# An antibody Fv against a barrier-to-autointegration factor-like protein

A tryptophan on a loop of the target sits at the centre of this binding site, with side chains from both antibody chains gathered around it. The target is a barrier-to-autointegration factor-like protein from Cololabis saira, possibly a single domain of it. All structures here are computed, and each change in binding reflects a model's assessment of the interface rather than a measurement.

Target sequence: MADDTKKHRAFVAELMWSKPVTALPGIGEKKLGKNLRTQGFTRASAVLGHFVQMGRDPEKFKKWLKDDIRAKIHQADLCTRALVEWCDAFL

Starting Fv: VH: EVKLVESGGGLVQPGGSLKLSCATSGFTFSDSDLYWVRQNSEKRLEWVAFILYDLNLKFYADIVKGRFTISRDNAKNTLYLQMSRLKSEDTAMYYCTRLEDLNTPEKPGVDYSDDWGQGTLVTVSA VL: DIQMTQTTSSLSASLGDRVTISCRASQDISKNLNWYQQKPDGTVKLLIFYADSLYSGVPSRFSGSGSGTDYSLTISNLEQEDIATYFCQQNKYFPPTFGGGTKLEIL

This is the structural model for those sequences.
Amino acid sequence: MADDTKKHRAFVAELMWSKPVTALPGIGEKKLGKNLRTQGFTRASAVLGHFVQMGRDPEKFKKWLKDDIRAKIHQADLCTRALVEWCDAFL
Amino acid sequence: EVKLVESGGGLVQPGGSLKLSCATSGFTFSDSDLYWVRQNSEKRLEWVAFILYDLNLKFYADIVKGRFTISRDNAKNTLYLQMSRLKSEDTAMYYCTRLEDLNTPEKPGVDYSDDWGQGTLVTVSA
Amino acid sequence: DIQMTQTTSSLSASLGDRVTISCRASQDISKNLNWYQQKPDGTVKLLIFYADSLYSGVPSRFSGSGSGTDYSLTISNLEQEDIATYFCQQNKYFPPTFGGGTKLEIL
């Protein structure tokens, strides 16, 4: 189902350049934001770069989020859908 | 001191190619987001292309997509703009600049371009 | 794309005057607005970022204000060196866009 949250709409409409990873839908400060920063992903554009490097493949990227970043299925889905939509609009 | 110096501009015929360079110093180039902005004869400014340091992500204005390629050489601290299939509408002064950010609780995700080069002129005419 | 409108393209004033340059965005940009100064020789400098924050080294006679769609740059006590063209630029929405510029001349 499409994500109707305010966070999703803001992310897909806005400049990403300097936004922290917690601007990504499904990514909170306490767990996933910390896990991403620990792995060297400090801003949203770094996560976008990784998604692009994986060929913009939603299933590969969701698996990476779940396996390496330890996202739950819902969190991985929210983040991935936002990146797909952003890329479709701006890449 | 932060320094950006553009070069490679000149006179070129429609359909031709040019490669612009932006030599930099005074900051950590490999950790920087960089972009090209151009100013036409009517003095209008428009962004042209961005390259973010994150895996060298590249973004282009629609009007140059497929014709221009932004790139960087971290070993030489140099940003490039390869321009192909040039049109008269591409006539402009081309500036390179870097994107800086301020990310505080009060001003999260605030961006600005605090250092600009002096520009290099590209003239596309028959 | 977000259109940035500087209605006044040229402005004349005297030394010591106070001038205000306006900039309007086509939709709410929530203070994500920068002001740049371009000197006659082409040199571009940042003056104000985030609508009203003065960049380091910029004289305090420059100030910015505004919110939503309407923004202003105010220059107090005009000096000869303030002869320049002033551009606003939004950076909330992709792509970042510039106003058409306001050229300031000193009588």

Numbering is sequential along each chain. Antibody residues carry HC (heavy chain) or LC (light chain), and unprefixed residues belong to the target.

In the starting model, HC Phe50, HC Leu52, HC Phe59, HC Leu99 and LC Phe94 surround that tryptophan, Trp17. HC Asp33 and HC Asp54 form salt bridges with Arg43, while CDR-H2 lies along the target helix containing Gly49.

## HC F59P + LC Y93D

With HC F59P + LC Y93D, the interaction is predicted to weaken. HC Phe59 spans a hydrophobic patch of Trp17, Leu48, Trp86 and Leu91, and LC Tyr93 rests against Ala13 and Glu14. The mutant has no reliable pose. Proline probably cannot cover the patch, and aspartate may repel Glu14, but their effects cannot be separated.

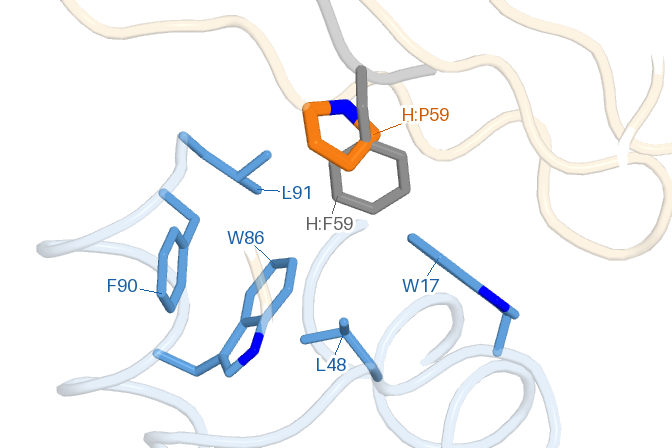
HC F59P near Trp17, Leu48, Trp86, Phe90 and Leu91, with the old side chain gray, the new one orange and target residues blue. Here and below, any dashes link polar atoms that lie close in one sampled model; a bond that most other predictions lack is treated as absent in the text.

## HC L52V

The computed binding outlook for HC L52V is unfavorable. This CDR-H2 leucine lies against Trp17, and with valine the model cannot place the antibody confidently. Valine is just as nonpolar but one carbon shorter, so it may fall short of the indole ring.

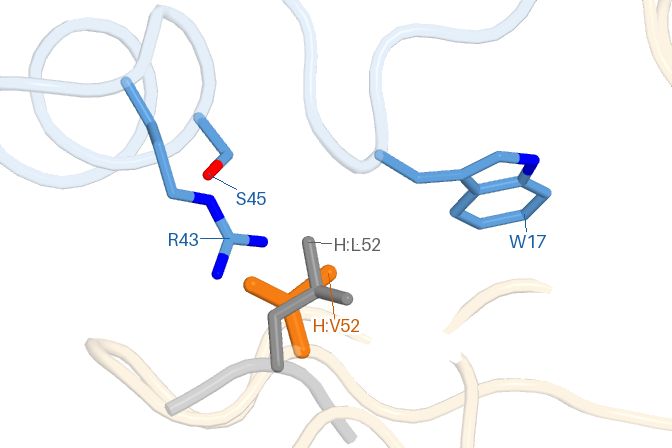
HC L52V with target Trp17, Arg43 and Ser45.

## HC D111Y + LC Y93S

The HC D111Y + LC Y93S mutant has lower predicted affinity than the best design so far. It replaces a CDR-H3 aspartate that hydrogen-bonds to Ser18 with a bulky ring, and removes the ring lying on Ala13 and Glu14. No dependable complex emerges, and either change could be responsible.

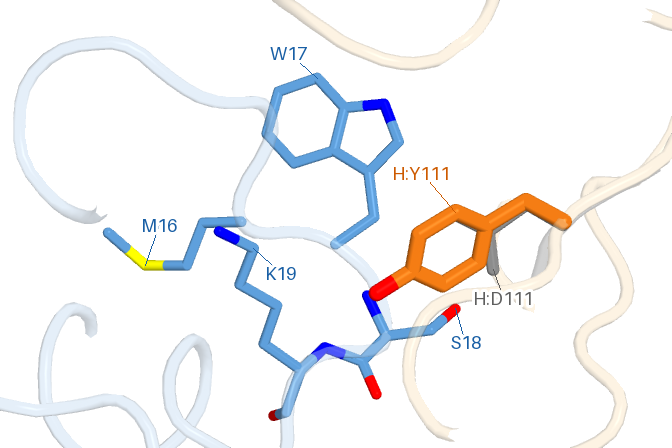
HC D111Y, laid onto the earlier design's pose, with target Met16, Trp17, Ser18 and Lys19.

## LC N91P

LC N91P is expected to undermine the interaction. LC Asn91 only grazes Leu15, so direct contact hardly explains why the pose becomes uncertain. Proline may distort CDR-L3 just where the next residue, LC Lys92, makes a backbone-to-backbone hydrogen bond with Leu15.

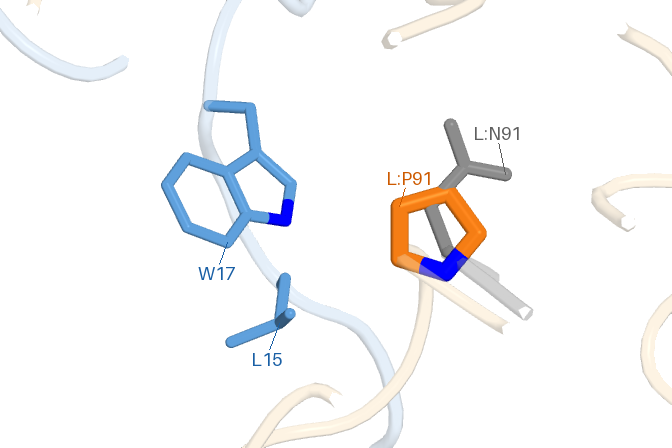
LC N91P beside target Leu15 and Trp17.

## HC L57Y

For HC L57Y, the modelled outlook is negative. The leucine nestles against Leu48, Gly49 and Val52 on the target helix, whereas the tyrosine mutant finds no convincing placement. Glycine lets a partner approach a helix closely, and I suspect a long, rigid ring does not fit at that distance.

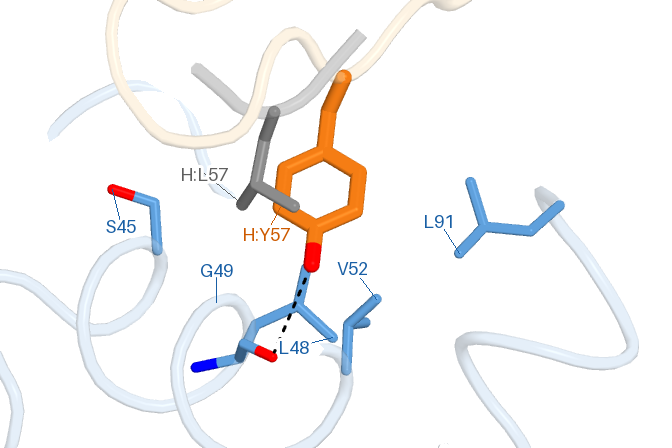
HC L57Y with target Ser45, Leu48, Gly49, Val52 and Leu91.

## HC Y53L + LC Y93F

Predicted affinity for HC Y53L + LC Y93F falls below that of the best design so far. HC Tyr53 lies against Arg43, and leucine removes its ring, while LC Phe93 keeps the ring used at Ala13 and Glu14 but lacks the hydroxyl. The docking is unreliable, and this pair alone cannot tell us which loss matters.

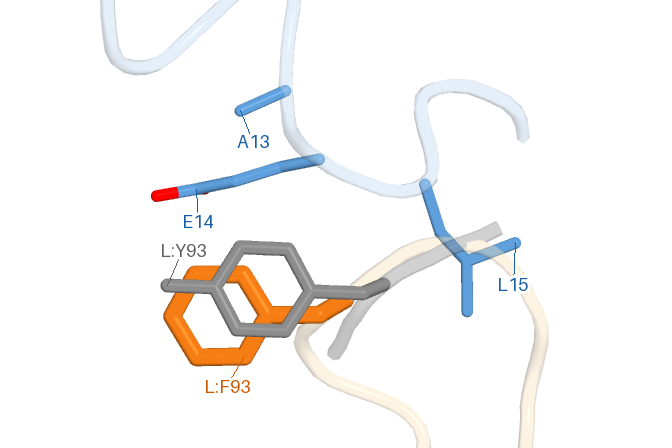
LC Y93F next to target Ala13, Glu14 and Leu15.

## LC Y93E

Due to LC Y93E, the computed interaction suffers. The tyrosine's packing on Ala13 and Glu14 gives way to an unresolved pose. With position 93 changed alone, we can infer that it matters: glutamate plausibly sacrifices a flat packing surface and brings negative charge up to Glu14.

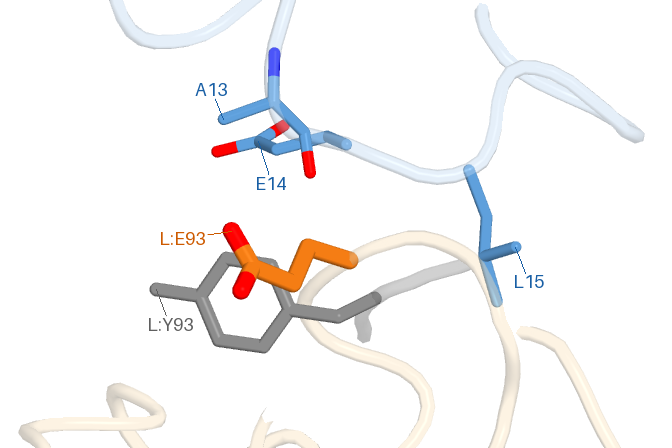
LC Y93E with target Ala13, Glu14 and Leu15.

## LC P96Y

The binding forecast for LC P96Y is poorer. The proline makes only glancing contact with Leu15, and the mutant cannot be docked with confidence. So light a contact explains little, though proline may hold CDR-L3 in shape, or tyrosine may need more room than there is.

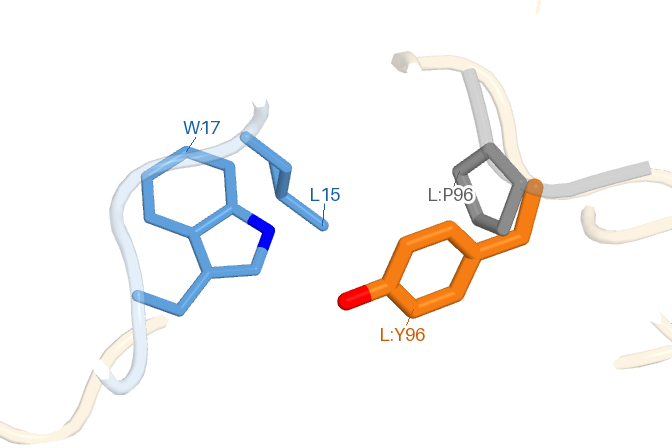
LC P96Y near target Leu15 and Trp17.

## HC Y53L

On its own, HC Y53L gives lower predicted affinity than the best design so far. The tyrosine's contact with Arg43 is replaced by no trustworthy arrangement. A short, purely aliphatic side chain is presumably a poor neighbor for that charged group. This mutation could account for the earlier double mutant, leaving LC Y93F unjudged.

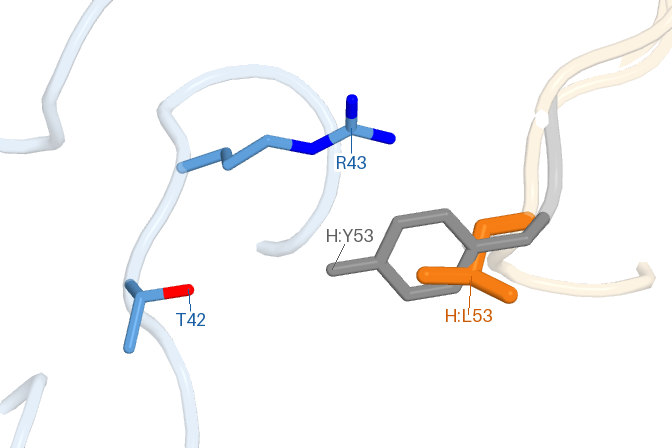
HC Y53L with target Thr42 and Arg43.

## HC L99F + LC K92F

Together, HC L99F + LC K92F are predicted to impair the interaction. HC Leu99 contacts Trp17 from CDR-H3, while LC Lys92 lies along Glu14 and bonds to Leu15 through its backbone. The mutant's placement is uncertain. Crowding at Trp17 and loss of positive charge near Glu14 are both possible causes.

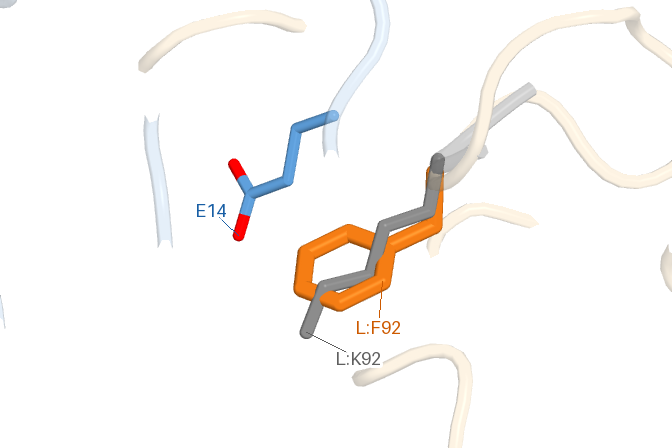
LC K92F, laid onto the earlier design's pose, with target Glu14.

## HC L52F

The modelled outlook for HC L52F is adverse. Phenylalanine might in principle stack on Trp17, where the leucine sits, but no credible pose results. Since both a smaller and a larger hydrophobic residue do worse, this space appears closely matched to leucine.

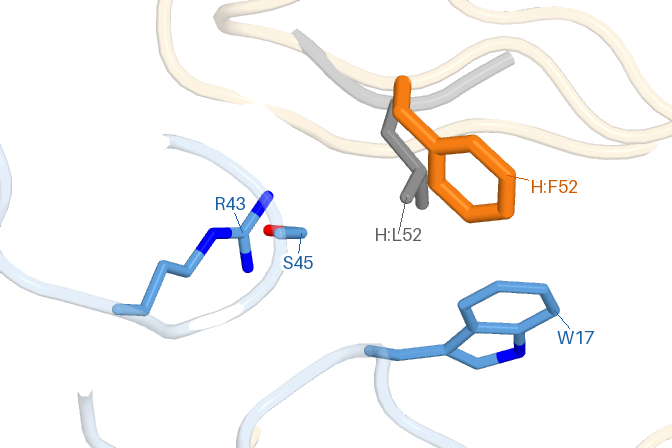
HC L52F, laid onto the earlier design's pose, with target Trp17, Arg43 and Ser45.

## LC K92A

The LC K92A mutant trails the best design so far in predicted affinity, and its binding mode is undefined. Alanine could still make the backbone hydrogen bond to Leu15, but cannot extend along Glu14. That suggests the lysine side chain contributes through its length, its charge or both.

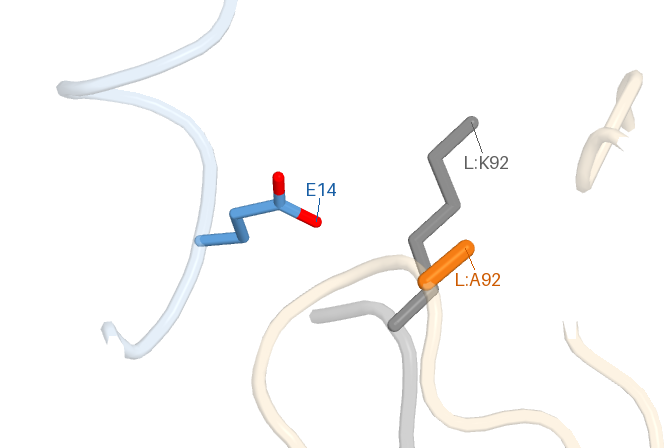
LC K92A beside target Glu14.

## HC L55Y

With HC L55Y, the interaction is predicted to strengthen. Leucine contacts Gly49 and Gln53; tyrosine keeps both, and also packs against His50 and hydrogen-bonds to it. This more polar part of the helix seems to suit a ring with a hydroxyl at its tip. The mutation is carried forward as the best design so far.

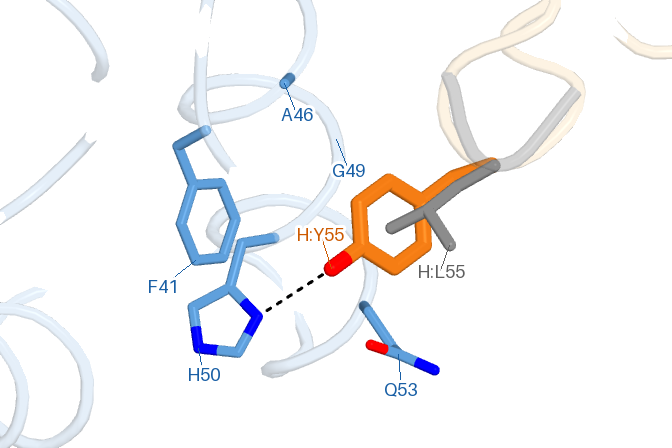
HC L55Y with target Phe41, Ala46, Gly49, His50 and Gln53.

## HC Y55V

The computed binding outlook for HC Y55V is strongly negative. Valine gives up the tyrosine's ring and hydroxyl, which engage Gly49, His50 and Gln53, and the model no longer settles on a complex. Reach appears to matter here: leucine gets to the helix, tyrosine covers more of it, and valine is probably too short. HC Tyr55 stays.

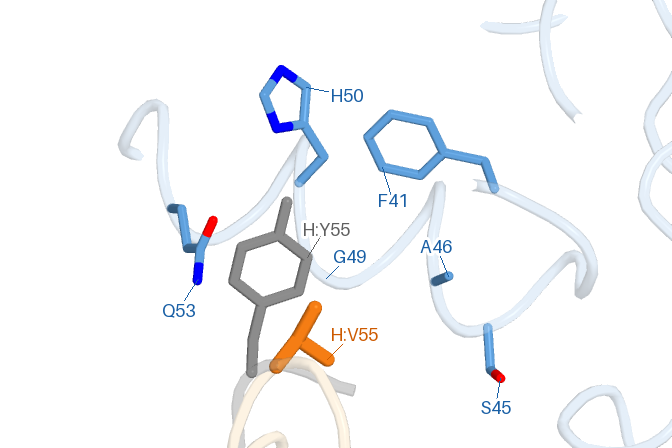
HC Y55V with target Phe41, Ser45, Ala46, Gly49, His50 and Gln53.

## HC D111N

HC D111N has higher predicted affinity than the best design so far. The contacts do not explain this. The aspartate hydrogen-bonds to Ser18, whereas asparagine merely brushes Trp17 and Ser18, and a bond from the HC Gly109 backbone to Ser18 also disappears. Perhaps a neutral group of the same size is easier to bury near the tryptophan. HC Asn111 is kept alongside HC Tyr55.

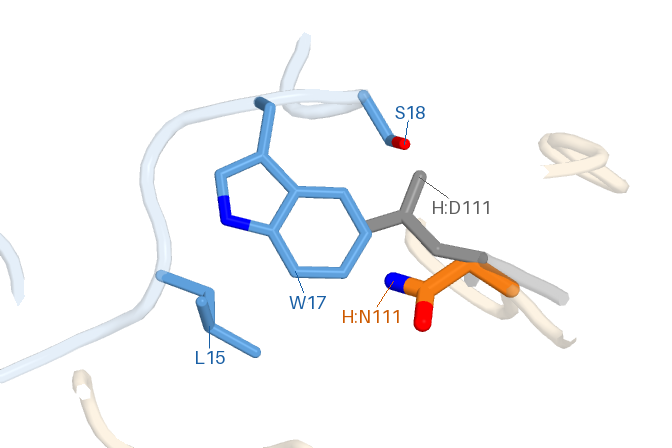
HC D111N near target Leu15, Trp17 and Ser18.

## HC L57F

Due to HC L57F, the modelled interaction is severely undermined. The leucine's fit against Leu48, Gly49 and Val52 gives way to an indeterminate pose. Phenylalanine has no hydroxyl, so the shared problem with the earlier tyrosine is probably the size and shape of the ring. HC Leu57 remains.

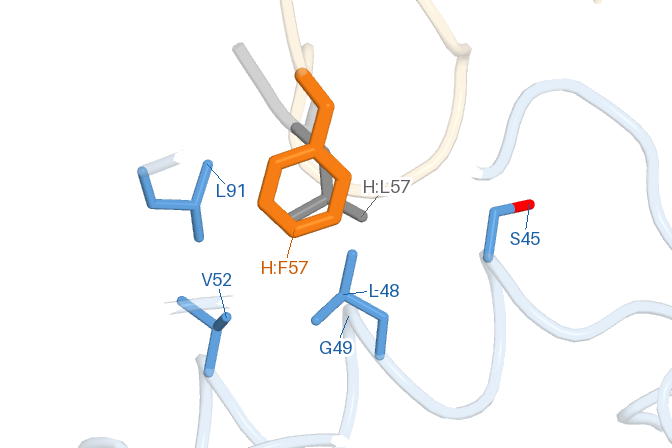
HC L57F with target Ser45, Leu48, Gly49, Val52 and Leu91.

## HC F50H + HC Y53K

The predicted outlook for HC F50H + HC Y53K is favorable. Histidine keeps a ring against Trp17, and lysine packs on Arg43 as the tyrosine did, although it brings two positive charges together. Nearby HC aspartates may offset that repulsion, and a long side chain with a polar end may suit this spot better than leucine. The contacts give no clear reason for the gain, and neither mutation can be credited alone. Both are carried forward.

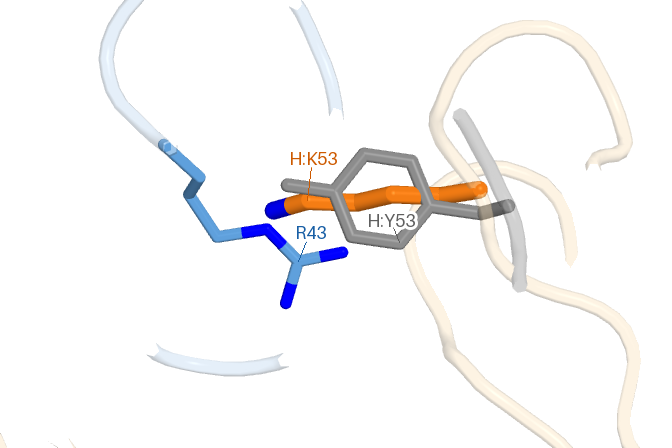
HC Y53K beside target Arg43.

## The resulting design

The best design overall combines HC F50H + HC Y53K + HC L55Y + HC D111N with the original light chain. Its predicted binding is far better than the start's, though the modelled interface is only moderately confident.

Final Fv: VH: EVKLVESGGGLVQPGGSLKLSCATSGFTFSDSDLYWVRQNSEKRLEWVAHILKDYNLKFYADIVKGRFTISRDNAKNTLYLQMSRLKSEDTAMYYCTRLEDLNTPEKPGVNYSDDWGQGTLVTVSA VL: DIQMTQTTSSLSASLGDRVTISCRASQDISKNLNWYQQKPDGTVKLLIFYADSLYSGVPSRFSGSGSGTDYSLTISNLEQEDIATYFCQQNKYFPPTFGGGTKLEIL

In this model HC Asn111 does hydrogen-bond to Ser18, and HC Tyr55 also reaches Phe41. Elsewhere in CDR-H3, HC Asp101 adds a salt bridge to Arg43, HC Asn103 bonds to the Ser18 backbone, and HC Pro108 meets Pro20.

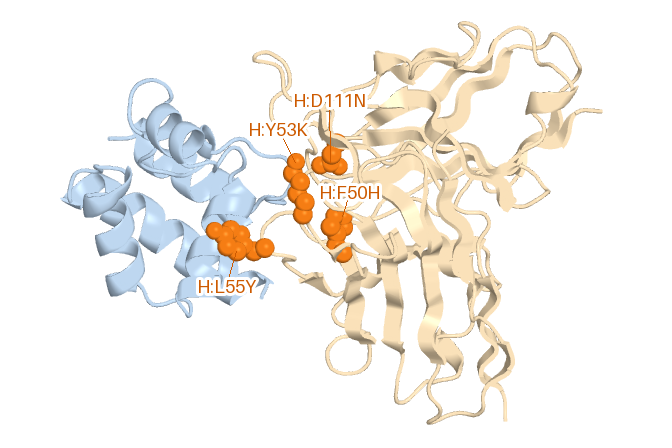
The whole final complex, with the target pale blue, the binder pale orange and side chains that differ from the start as orange spheres.

## What this target wants

The predictions favor a close-fitting, largely hydrophobic enclosure for Trp17, with leucine at HC 52. The best design also keeps HC Leu99 and rings at HC 50, HC 59 and LC 94, none of them tested individually.

Along the target helix, they favor leucine at HC 57 and a tyrosine at HC 55 that reaches His50. Arg43 is met by aspartates at HC 33, 54 and 101, with tyrosine or, alongside HC His50, lysine at HC 53. Near Ser18, neutral asparagine is preferred to aspartate at HC 111, and Glu14 is best served by LC Lys92 and LC Tyr93.

The models argue against aromatic rings at HC 52 and 57, valine at HC 52 and 55, leucine at HC 53, alanine at LC 92 and glutamate at LC 93. They also discourage adding proline at LC 91 or swapping LC Pro96 for tyrosine, even though both positions start with little target contact.